The binder covers a patch of a macro domain-containing protein where a helix bearing two leucines and a glutamine lies between two loops. One loop presents an arginine, and the other a hydrophobic run of valine, leucine and phenylalanine.

Target sequence: MTEKTDIFVFGSNLAGRHGAGAALYALQKHGAVLFQGEGLQGRSYGIPTKDHQIRTLHLDNIRKHVEEFKEFARLHDDLTFYVTPIGCGLAGYKREQIRPMFEDMPCNCRFAETWDDADG

Starting sequence of the 64-residue minibinder: SKEKRKEIREFRREMRADRKHFVKTFLFFIKKGSSPKKLLKLLKQFIRSRIRKVKDLIKELAKQ

Two binder helices meet this surface. All structures and outcomes here are predictions from a structural model, and none has been verified by measurement. Each mutant is made from, and compared with, the best design so far, called the parent sequence.

## Mutant 1: E14A/F29Y/F46N

In the binder's first helix, Glu14 grazes target Arg17, and Phe29 rests on target Leu27 and Gln28. In the second, Phe46 lies against target Phe35. Should the binder carry E14A/F29Y/F46N, its predicted affinity falls, so the edits are dropped.

The binder docks differently, with Ala14 against target Gln36, Tyr29 hydrogen-bonded to target Leu75, Asp77 and Asp78, and Asn46 lacking a lasting partner. Making two hydrophobic contact positions more polar may undermine the original arrangement.

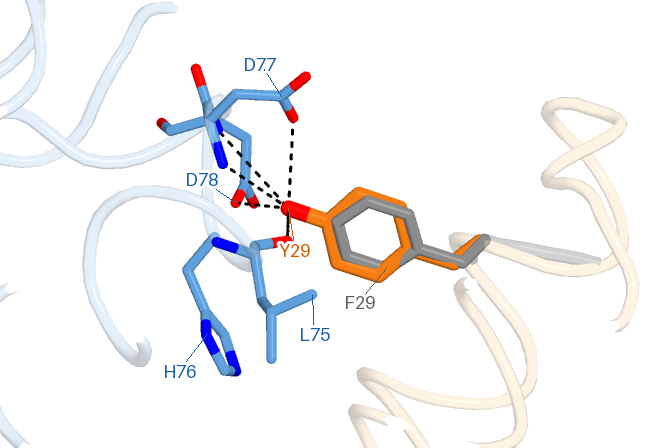
F29Y near target Leu75, His76, Asp77 and Asp78, with the old binder overlaid on the new pose (old side chain gray, new orange, target residues blue). Each close-up shows one of several predicted models, with close polar atoms joined by dashes; the text follows the consensus of the predictions, so the two can differ.

## Mutant 2: H21Q/F46P

Binder His21, in the first helix, leans on target Arg17 and hydrogen-bonds to its backbone, while binder Phe46 meets target Phe35. Checked in silico, H21Q/F46P looks like a large downgrade and is discarded.

No reliable placement emerges. Proline is the likelier cause, since it removes an aromatic ring and interrupts a helix's backbone hydrogen bonds.

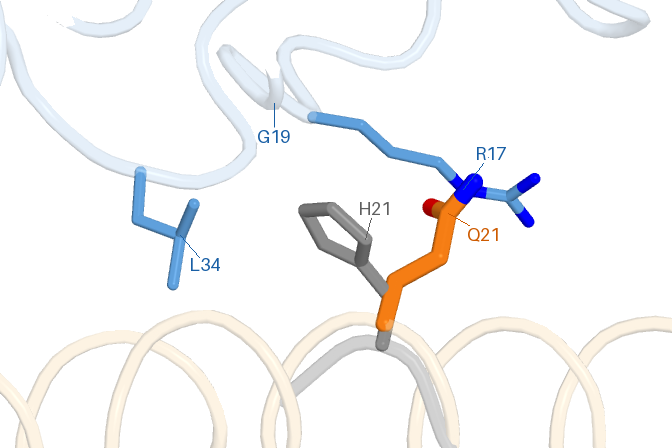
H21Q near target Arg17, Gly19 and Leu34, with the mutant overlaid on the earlier pose.

## Mutant 3: F29Y/L42R

Binder Phe29 covers target Leu27 and Gln28, and Leu42, in the binder's second helix, contacts target Leu34. The predicted consequence of F29Y/L42R for complex formation is a large loss, and the parent sequence stands.

The model cannot place this mutant with confidence. A hydroxyl and a charge are probably costly to bury against leucines, though their effects are not separated.

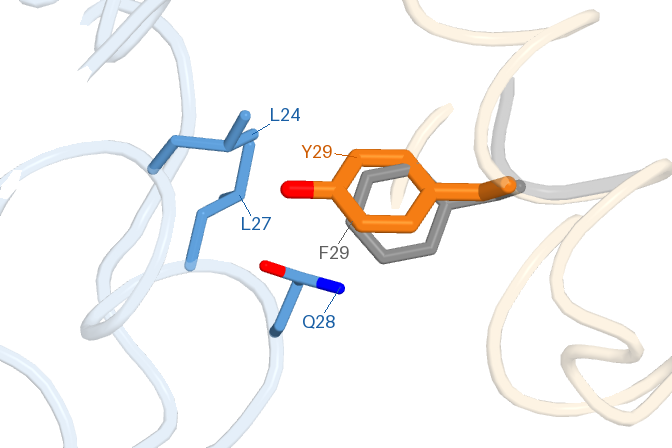
F29Y near target Leu24, Leu27 and Gln28, with the mutant overlaid on the earlier pose.

## Mutant 4: H21Q/K38R

Binder His21 hydrogen-bonds to the backbone of target Arg17, and second-helix Lys38 to that of target Leu27. With H21Q/K38R entered, computed affinity improves, and this mutant becomes the parent sequence.

Binder Gln21 stays against target Arg17 without the hydrogen bond, and binder Arg38 bonds to the backbone of target Gln28. Arginine's longer reach may suit the end of the target helix, but either edit could supply the gain.

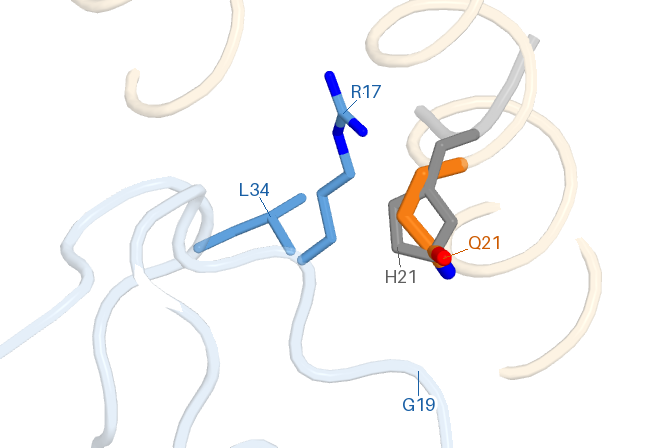
H21Q beside target Arg17, Gly19 and Leu34.

## Mutant 5: A17S/F28A/K32L

Along the binder's first helix, Ala17 brushes target Arg17, Phe28 sits on target Leu24 and Gln28, and Lys32 just reaches that glutamine. Under A17S/F28A/K32L, modelled binding is far worse, and no edit is kept.

There is no dependable complex to inspect. Shrinking binder Phe28 to a methyl side chain plausibly uncovers target Leu24, although the other edits may contribute.

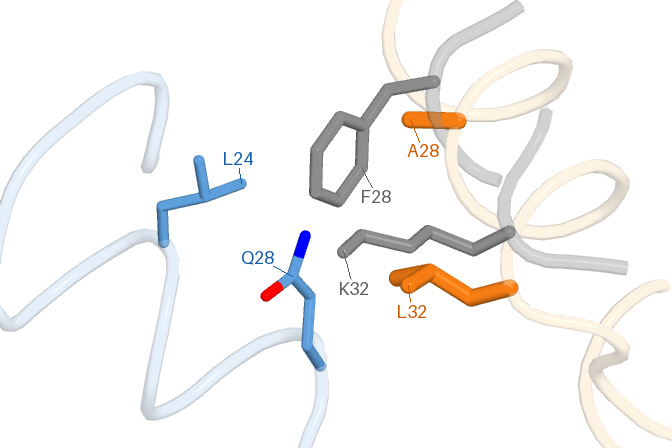
F28A and K32L beside target Leu24 and Gln28.

## Mutant 6: R38S/Q45V

Binder Arg38 bonds to the backbone of target Gln28. Second-helix Gln45 lies along target Val33 and Leu34, bonding to the latter's backbone. Should the binder carry R38S/Q45V, its affinity is expected to hold about steady, leaving the parent sequence in place.

Both hydrogen bonds vanish, Val45 only skims the target loop, and binder Phe29 leaves target Leu27. New packing may compensate, as binder Ala17, Phe22 and Thr25 settle against target Arg17, Leu34 and Leu27, respectively.

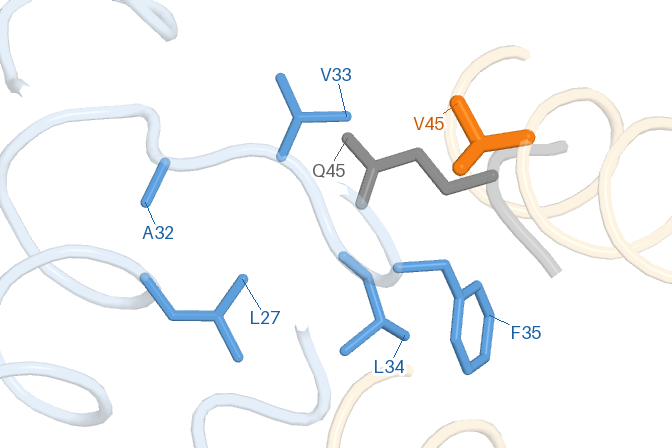
Q45V beside target Val33, Leu34 and Phe35.

## Mutant 7: F22M/F29V/R52E

First-helix Phe22 lightly contacts target Leu34 and Phe35, and second-helix Arg52 grazes the latter. Binder Phe29 rests on target Leu27 and Gln28. In silico, F22M/F29V/R52E looks like a severe downgrade and is set aside.

The binder's position becomes uncertain. Removing two aromatic rings probably thins the hydrophobic face, and valine also favors helices only weakly.

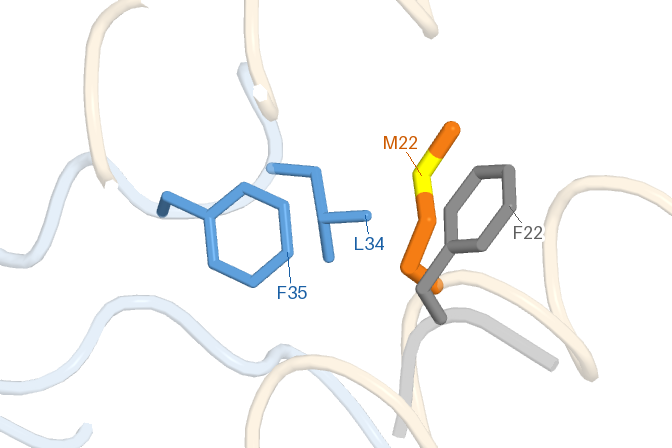
F22M beside target Leu34 and Phe35.

## Mutant 8: T25I/K32E

In the binder's first helix, Thr25 makes glancing contact with target Leu27 and Leu34, as Lys32 does with target Gln28. For complex formation, T25I/K32E is predicted to make little difference, and it is not adopted.

Binder Ile25 now nestles against target Leu27, and binder Glu32 hydrogen-bonds to target Gln28. These added contacts do not explain the flat result.

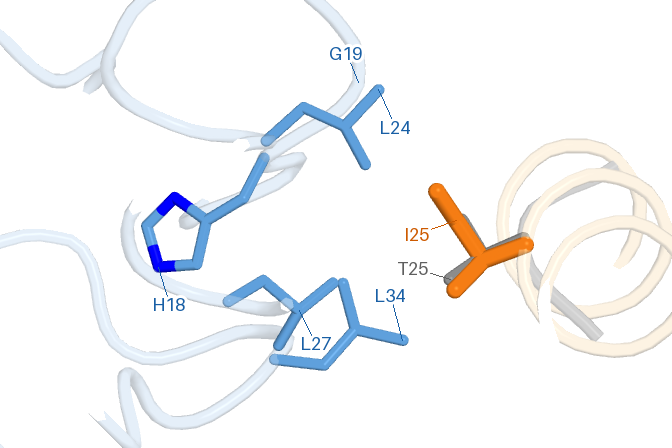
T25I beside target Leu24, Leu27 and Leu34.

## Mutant 9: Q21D/F29V/K32Q

Binder Gln21 leans on target Arg17, while binder Phe29 covers target Leu27 and Gln28, with binder Lys32 grazing the latter. With Q21D/F29V/K32Q in place, computed affinity worsens sharply, and the edits are dropped.

No convincing docking is found. Aspartate near arginine might seem favorable, but the similar outcome of mutant 7 suggests that the shared valine is too short to cover the target helix.

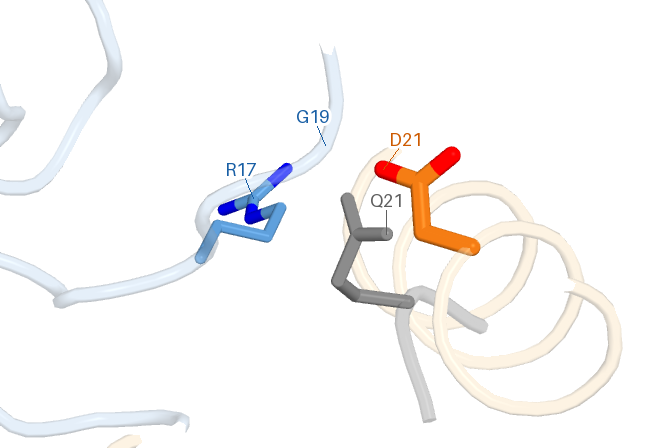
Q21D beside target Arg17 and Gly19.

## Mutant 10: F22Y/L42F

Binder Phe22 skims target Leu34 and Phe35, and binder Leu42 presses on the same leucine. Under F22Y/L42F, predicted binding is much worse, so the parent sequence stays.

Both new rings contact target Leu34, and binder Ala17 and Thr25 gain packing. However, binder Phe29 leaves target Leu27, binder Gln45 leaves target Val33, and binder Arg38 loses its hydrogen bond. Extra bulk around one leucine may lever neighboring contacts apart, although mutant 6 tolerates similar losses.

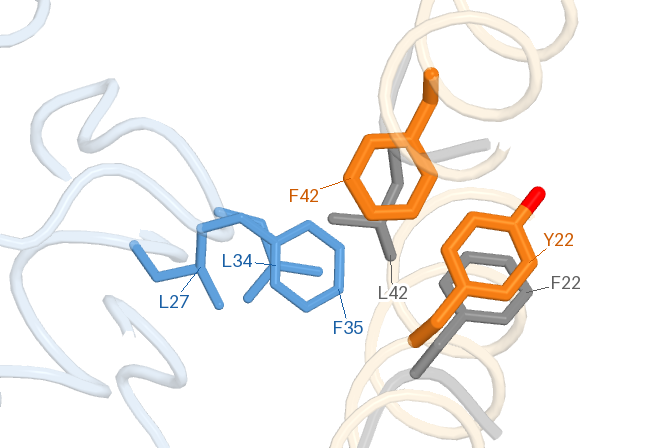
F22Y and L42F beside target Leu27, Leu34 and Phe35.

## Mutant 11: E14N/D18Y

Binder Glu14 brushes target Arg17 and His52. First-helix Asp18 forms a salt bridge with target Arg17 and lies against target Phe35. Should the binder carry E14N/D18Y, its modelled affinity falls steeply, and neither edit is retained.

The model finds no trustworthy arrangement. The likely reason is that two negative charges disappear from beside the target arginine, including its salt-bridge partner.

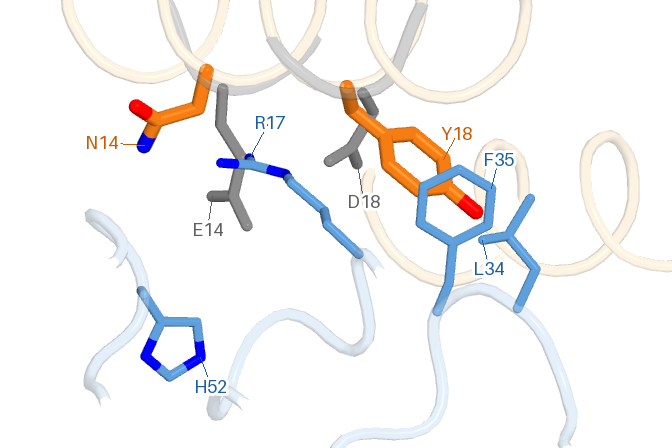
D18Y and E14N near target Arg17, Leu34, Phe35 and His52, with the mutant overlaid on the earlier pose.

## Mutant 12: F28Y/R38S

Binder Phe28 sits on target Leu24 and Gln28, and binder Arg38 bonds to that glutamine's backbone. Checked computationally, F28Y/R38S looks like an even trade, and the parent sequence is unchanged.

Binder Tyr28 keeps both ring contacts, suggesting room for a hydroxyl. Binder Ser38 has no persistent partner, so, as in mutant 6, the arginine's hydrogen bond appears dispensable.

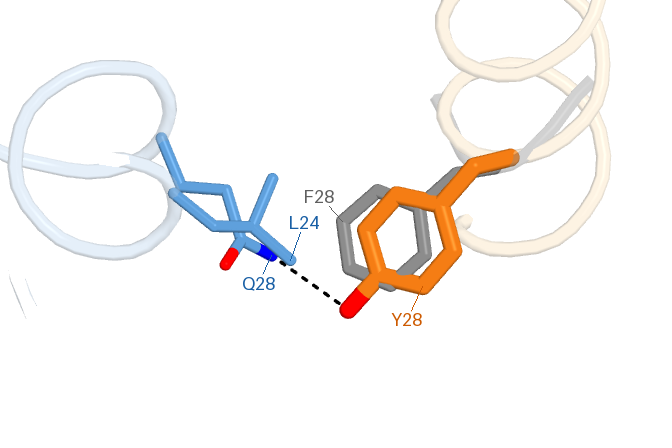
F28Y beside target Leu24 and Gln28.

## Mutant 13: Q21H/K24R

Binder Gln21 rests on target Arg17, while Lys24, a turn along the same helix, makes no consistent contact. The predicted consequence of Q21H/K24R for complex formation is a gain, and both edits enter the parent sequence.

The restored His21 contacts both target Arg17 and Phe35, and binder Arg24 just reaches target Gly19. A flat ring may bridge the two loops better than glutamine does. However, mutant 4 improves with the reverse edit, so histidine cannot be credited alone.

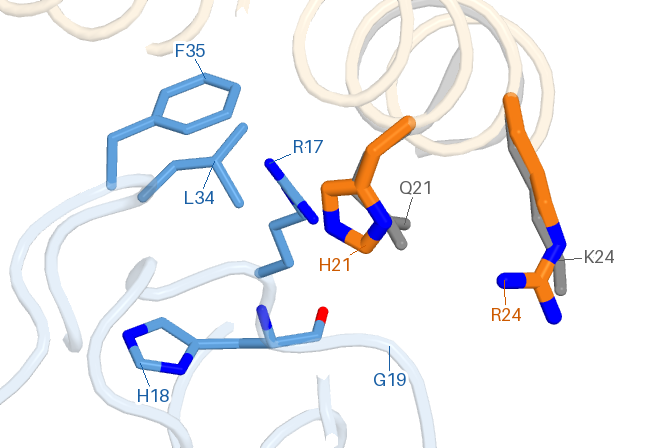
Q21H and K24R beside target Arg17, Gly19 and Phe35.

## Mutant 14: A17Y/F46Y/S49G

Binder Ala17 grazes target Arg17, and second-helix Phe46 and Ser49 both lie against target Phe35. With A17Y/F46Y/S49G entered, computed affinity worsens greatly, and the mutant is discarded.

The binder relocates, placing Tyr17 on target Gly42 and Arg43, while its Tyr46 and Gly49 only skim the region of the hydrophobic loop. Added bulk and a helix-loosening glycine may together spoil the fit around target Phe35.

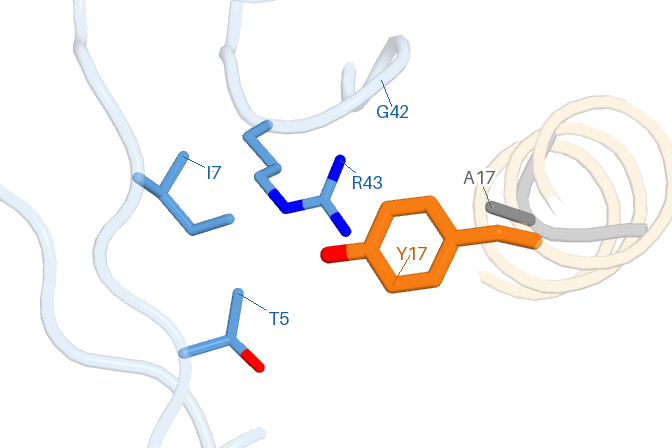
A17Y near target Thr5, Ile7, Gly42 and Arg43, with the old binder overlaid on the new pose.

## Mutant 15: E14S/K32Q/K41Q

Binder Glu14 lightly contacts target Arg17 and His52, binder Lys32 brushes target Gln28, and second-helix Lys41 has no regular partner. Under E14S/K32Q/K41Q, predicted binding is better, making this the parent sequence.

Binder Ser14 and Gln32 remain marginal contacts, and binder Gln41 remains unengaged. Binder Lys53 now approaches target Arg17, a pairing that should repel. The contacts therefore leave the gain unexplained.

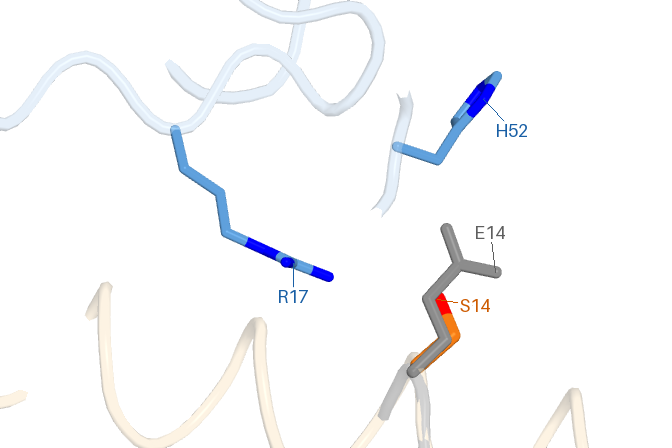
E14S beside target Arg17 and His52.

## Mutant 16: F28K/R38K/L57F

Binder Phe28 covers target Leu24 and Gln28, and binder Arg38 now bonds to the backbone of target Leu27. Second-helix Leu57 has no stable contact. Should the binder carry F28K/R38K/L57F, its affinity is expected to fall, so the edits are not kept.

Binder Lys28 still meets target Leu24 and bonds to the backbone of target Gly19, while binder Lys38 preserves the arginine's bond. Among other shifts, binder His21 and Gln32 gain hydrogen bonds, and binder Arg52 loses one to the backbone of target Phe35. The new polar contacts may not repay the loss of a hydrophobic ring.

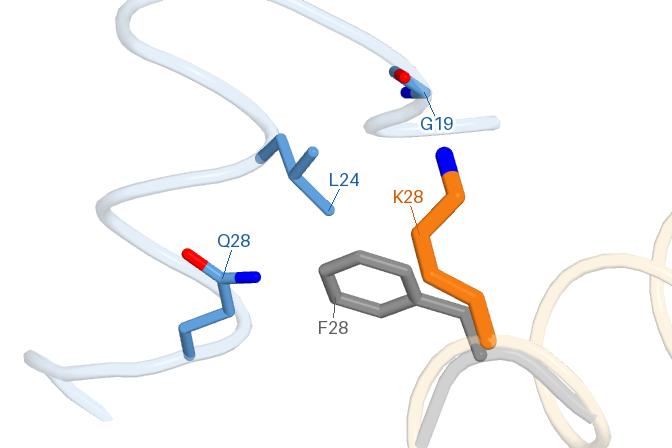
F28K beside target Gly19, Leu24 and Gln28.

## Mutant 17: F28L/I30A

Binder Phe28 again starts on target Leu24 and Gln28, while nearby binder Ile30 makes no sustained target contact. In silico, F28L/I30A looks roughly neutral and is not carried forward.

Binder Leu28 retains the contact with target Leu24, and binder Gln32 hydrogen-bonds to target Gln28. Binder His21 also reaches target Leu34, while binder Arg52 loses its backbone bond. A sizable hydrophobic side chain seems sufficient at binder position 28, even without a ring.

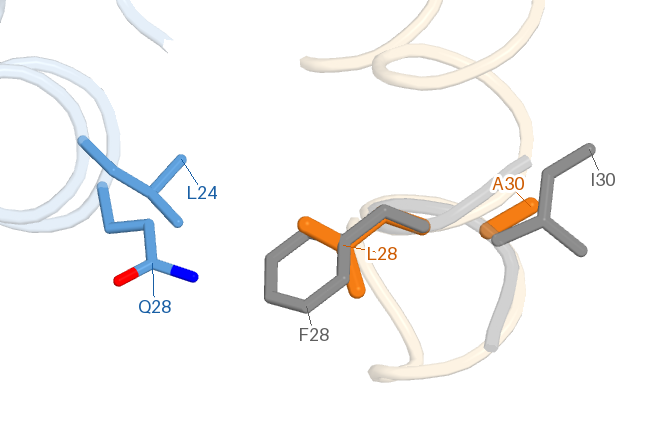
F28L and I30A with target Leu24 and Gln28.

## Mutant 18: D18Y/H21N

Binder Asp18 and His21 both engage target Arg17 and Phe35, with the aspartate supplying the salt bridge. For complex formation, D18Y/H21N brings a predicted loss, and the parent sequence stands.

The binder adopts another pose, in which Tyr18 hydrogen-bonds to target Gly37 and Glu38, and Asn21 to target Gln36 and Leu40. Together with mutant 11, this suggests that the salt bridge helps fix the binder's position.

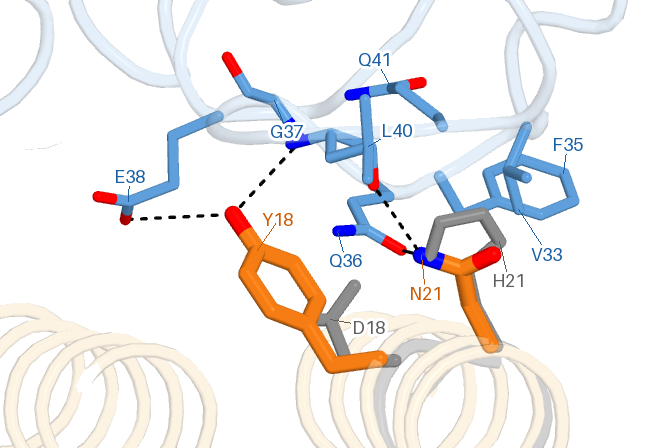
H21N and D18Y near target Gln36, Gly37, Glu38 and Leu40, with the old binder overlaid on the new pose.

## The resulting design and the target's preferences

Mutant 15 is the best design overall and is predicted to bind far better than the start, through a confidently modelled interface. Its net edits are E14S/K24R/K32Q/K38R/K41Q.

Final sequence: SKEKRKEIREFRRSMRADRKHFVRTFLFFIKQGSSPKRLLQLLKQFIRSRIRKVKDLIKELAKQ

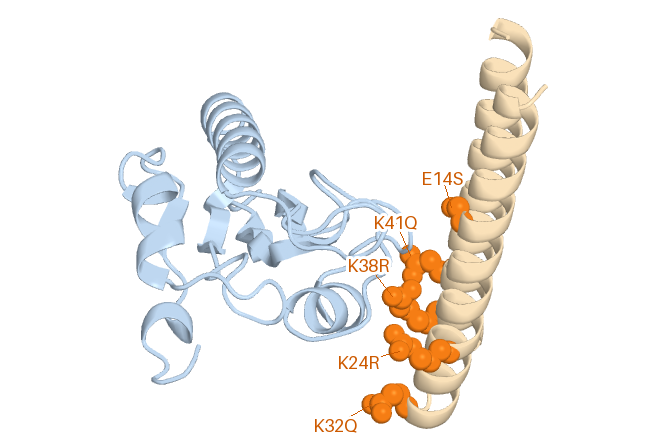
The whole final complex, with the target pale blue, the binder pale orange and side chains that differ from the start as orange spheres.

The predictions favor keeping the central contacts and adjusting the polar rim. Because every mutant combines edits, each positional preference is an inference.

At the target's loops, the favored binder offers Asp18 as a salt-bridge partner for target Arg17, and His21 between that arginine and target Phe35, with glutamine a workable alternative to the histidine. Binder Phe22, Phe46 and a small Ser49 surround target Phe35. At the target's helix, binder Phe29 covers target Leu27 and Gln28, and binder position 28 needs a substantial hydrophobic group against target Leu24, whether phenylalanine, tyrosine or leucine. Binder Arg38, Gln45 and Arg52 add hydrogen bonds to the target backbone, each of which appears replaceable.

The predictions disfavor binders with tyrosine at position 18, alanine or lysine at 28, valine or tyrosine at 29, or asparagine or tyrosine at 46. They also argue against crowding target Leu34 with extra bulk or charge, and against placing proline or glycine where the binder's second helix meets target Phe35.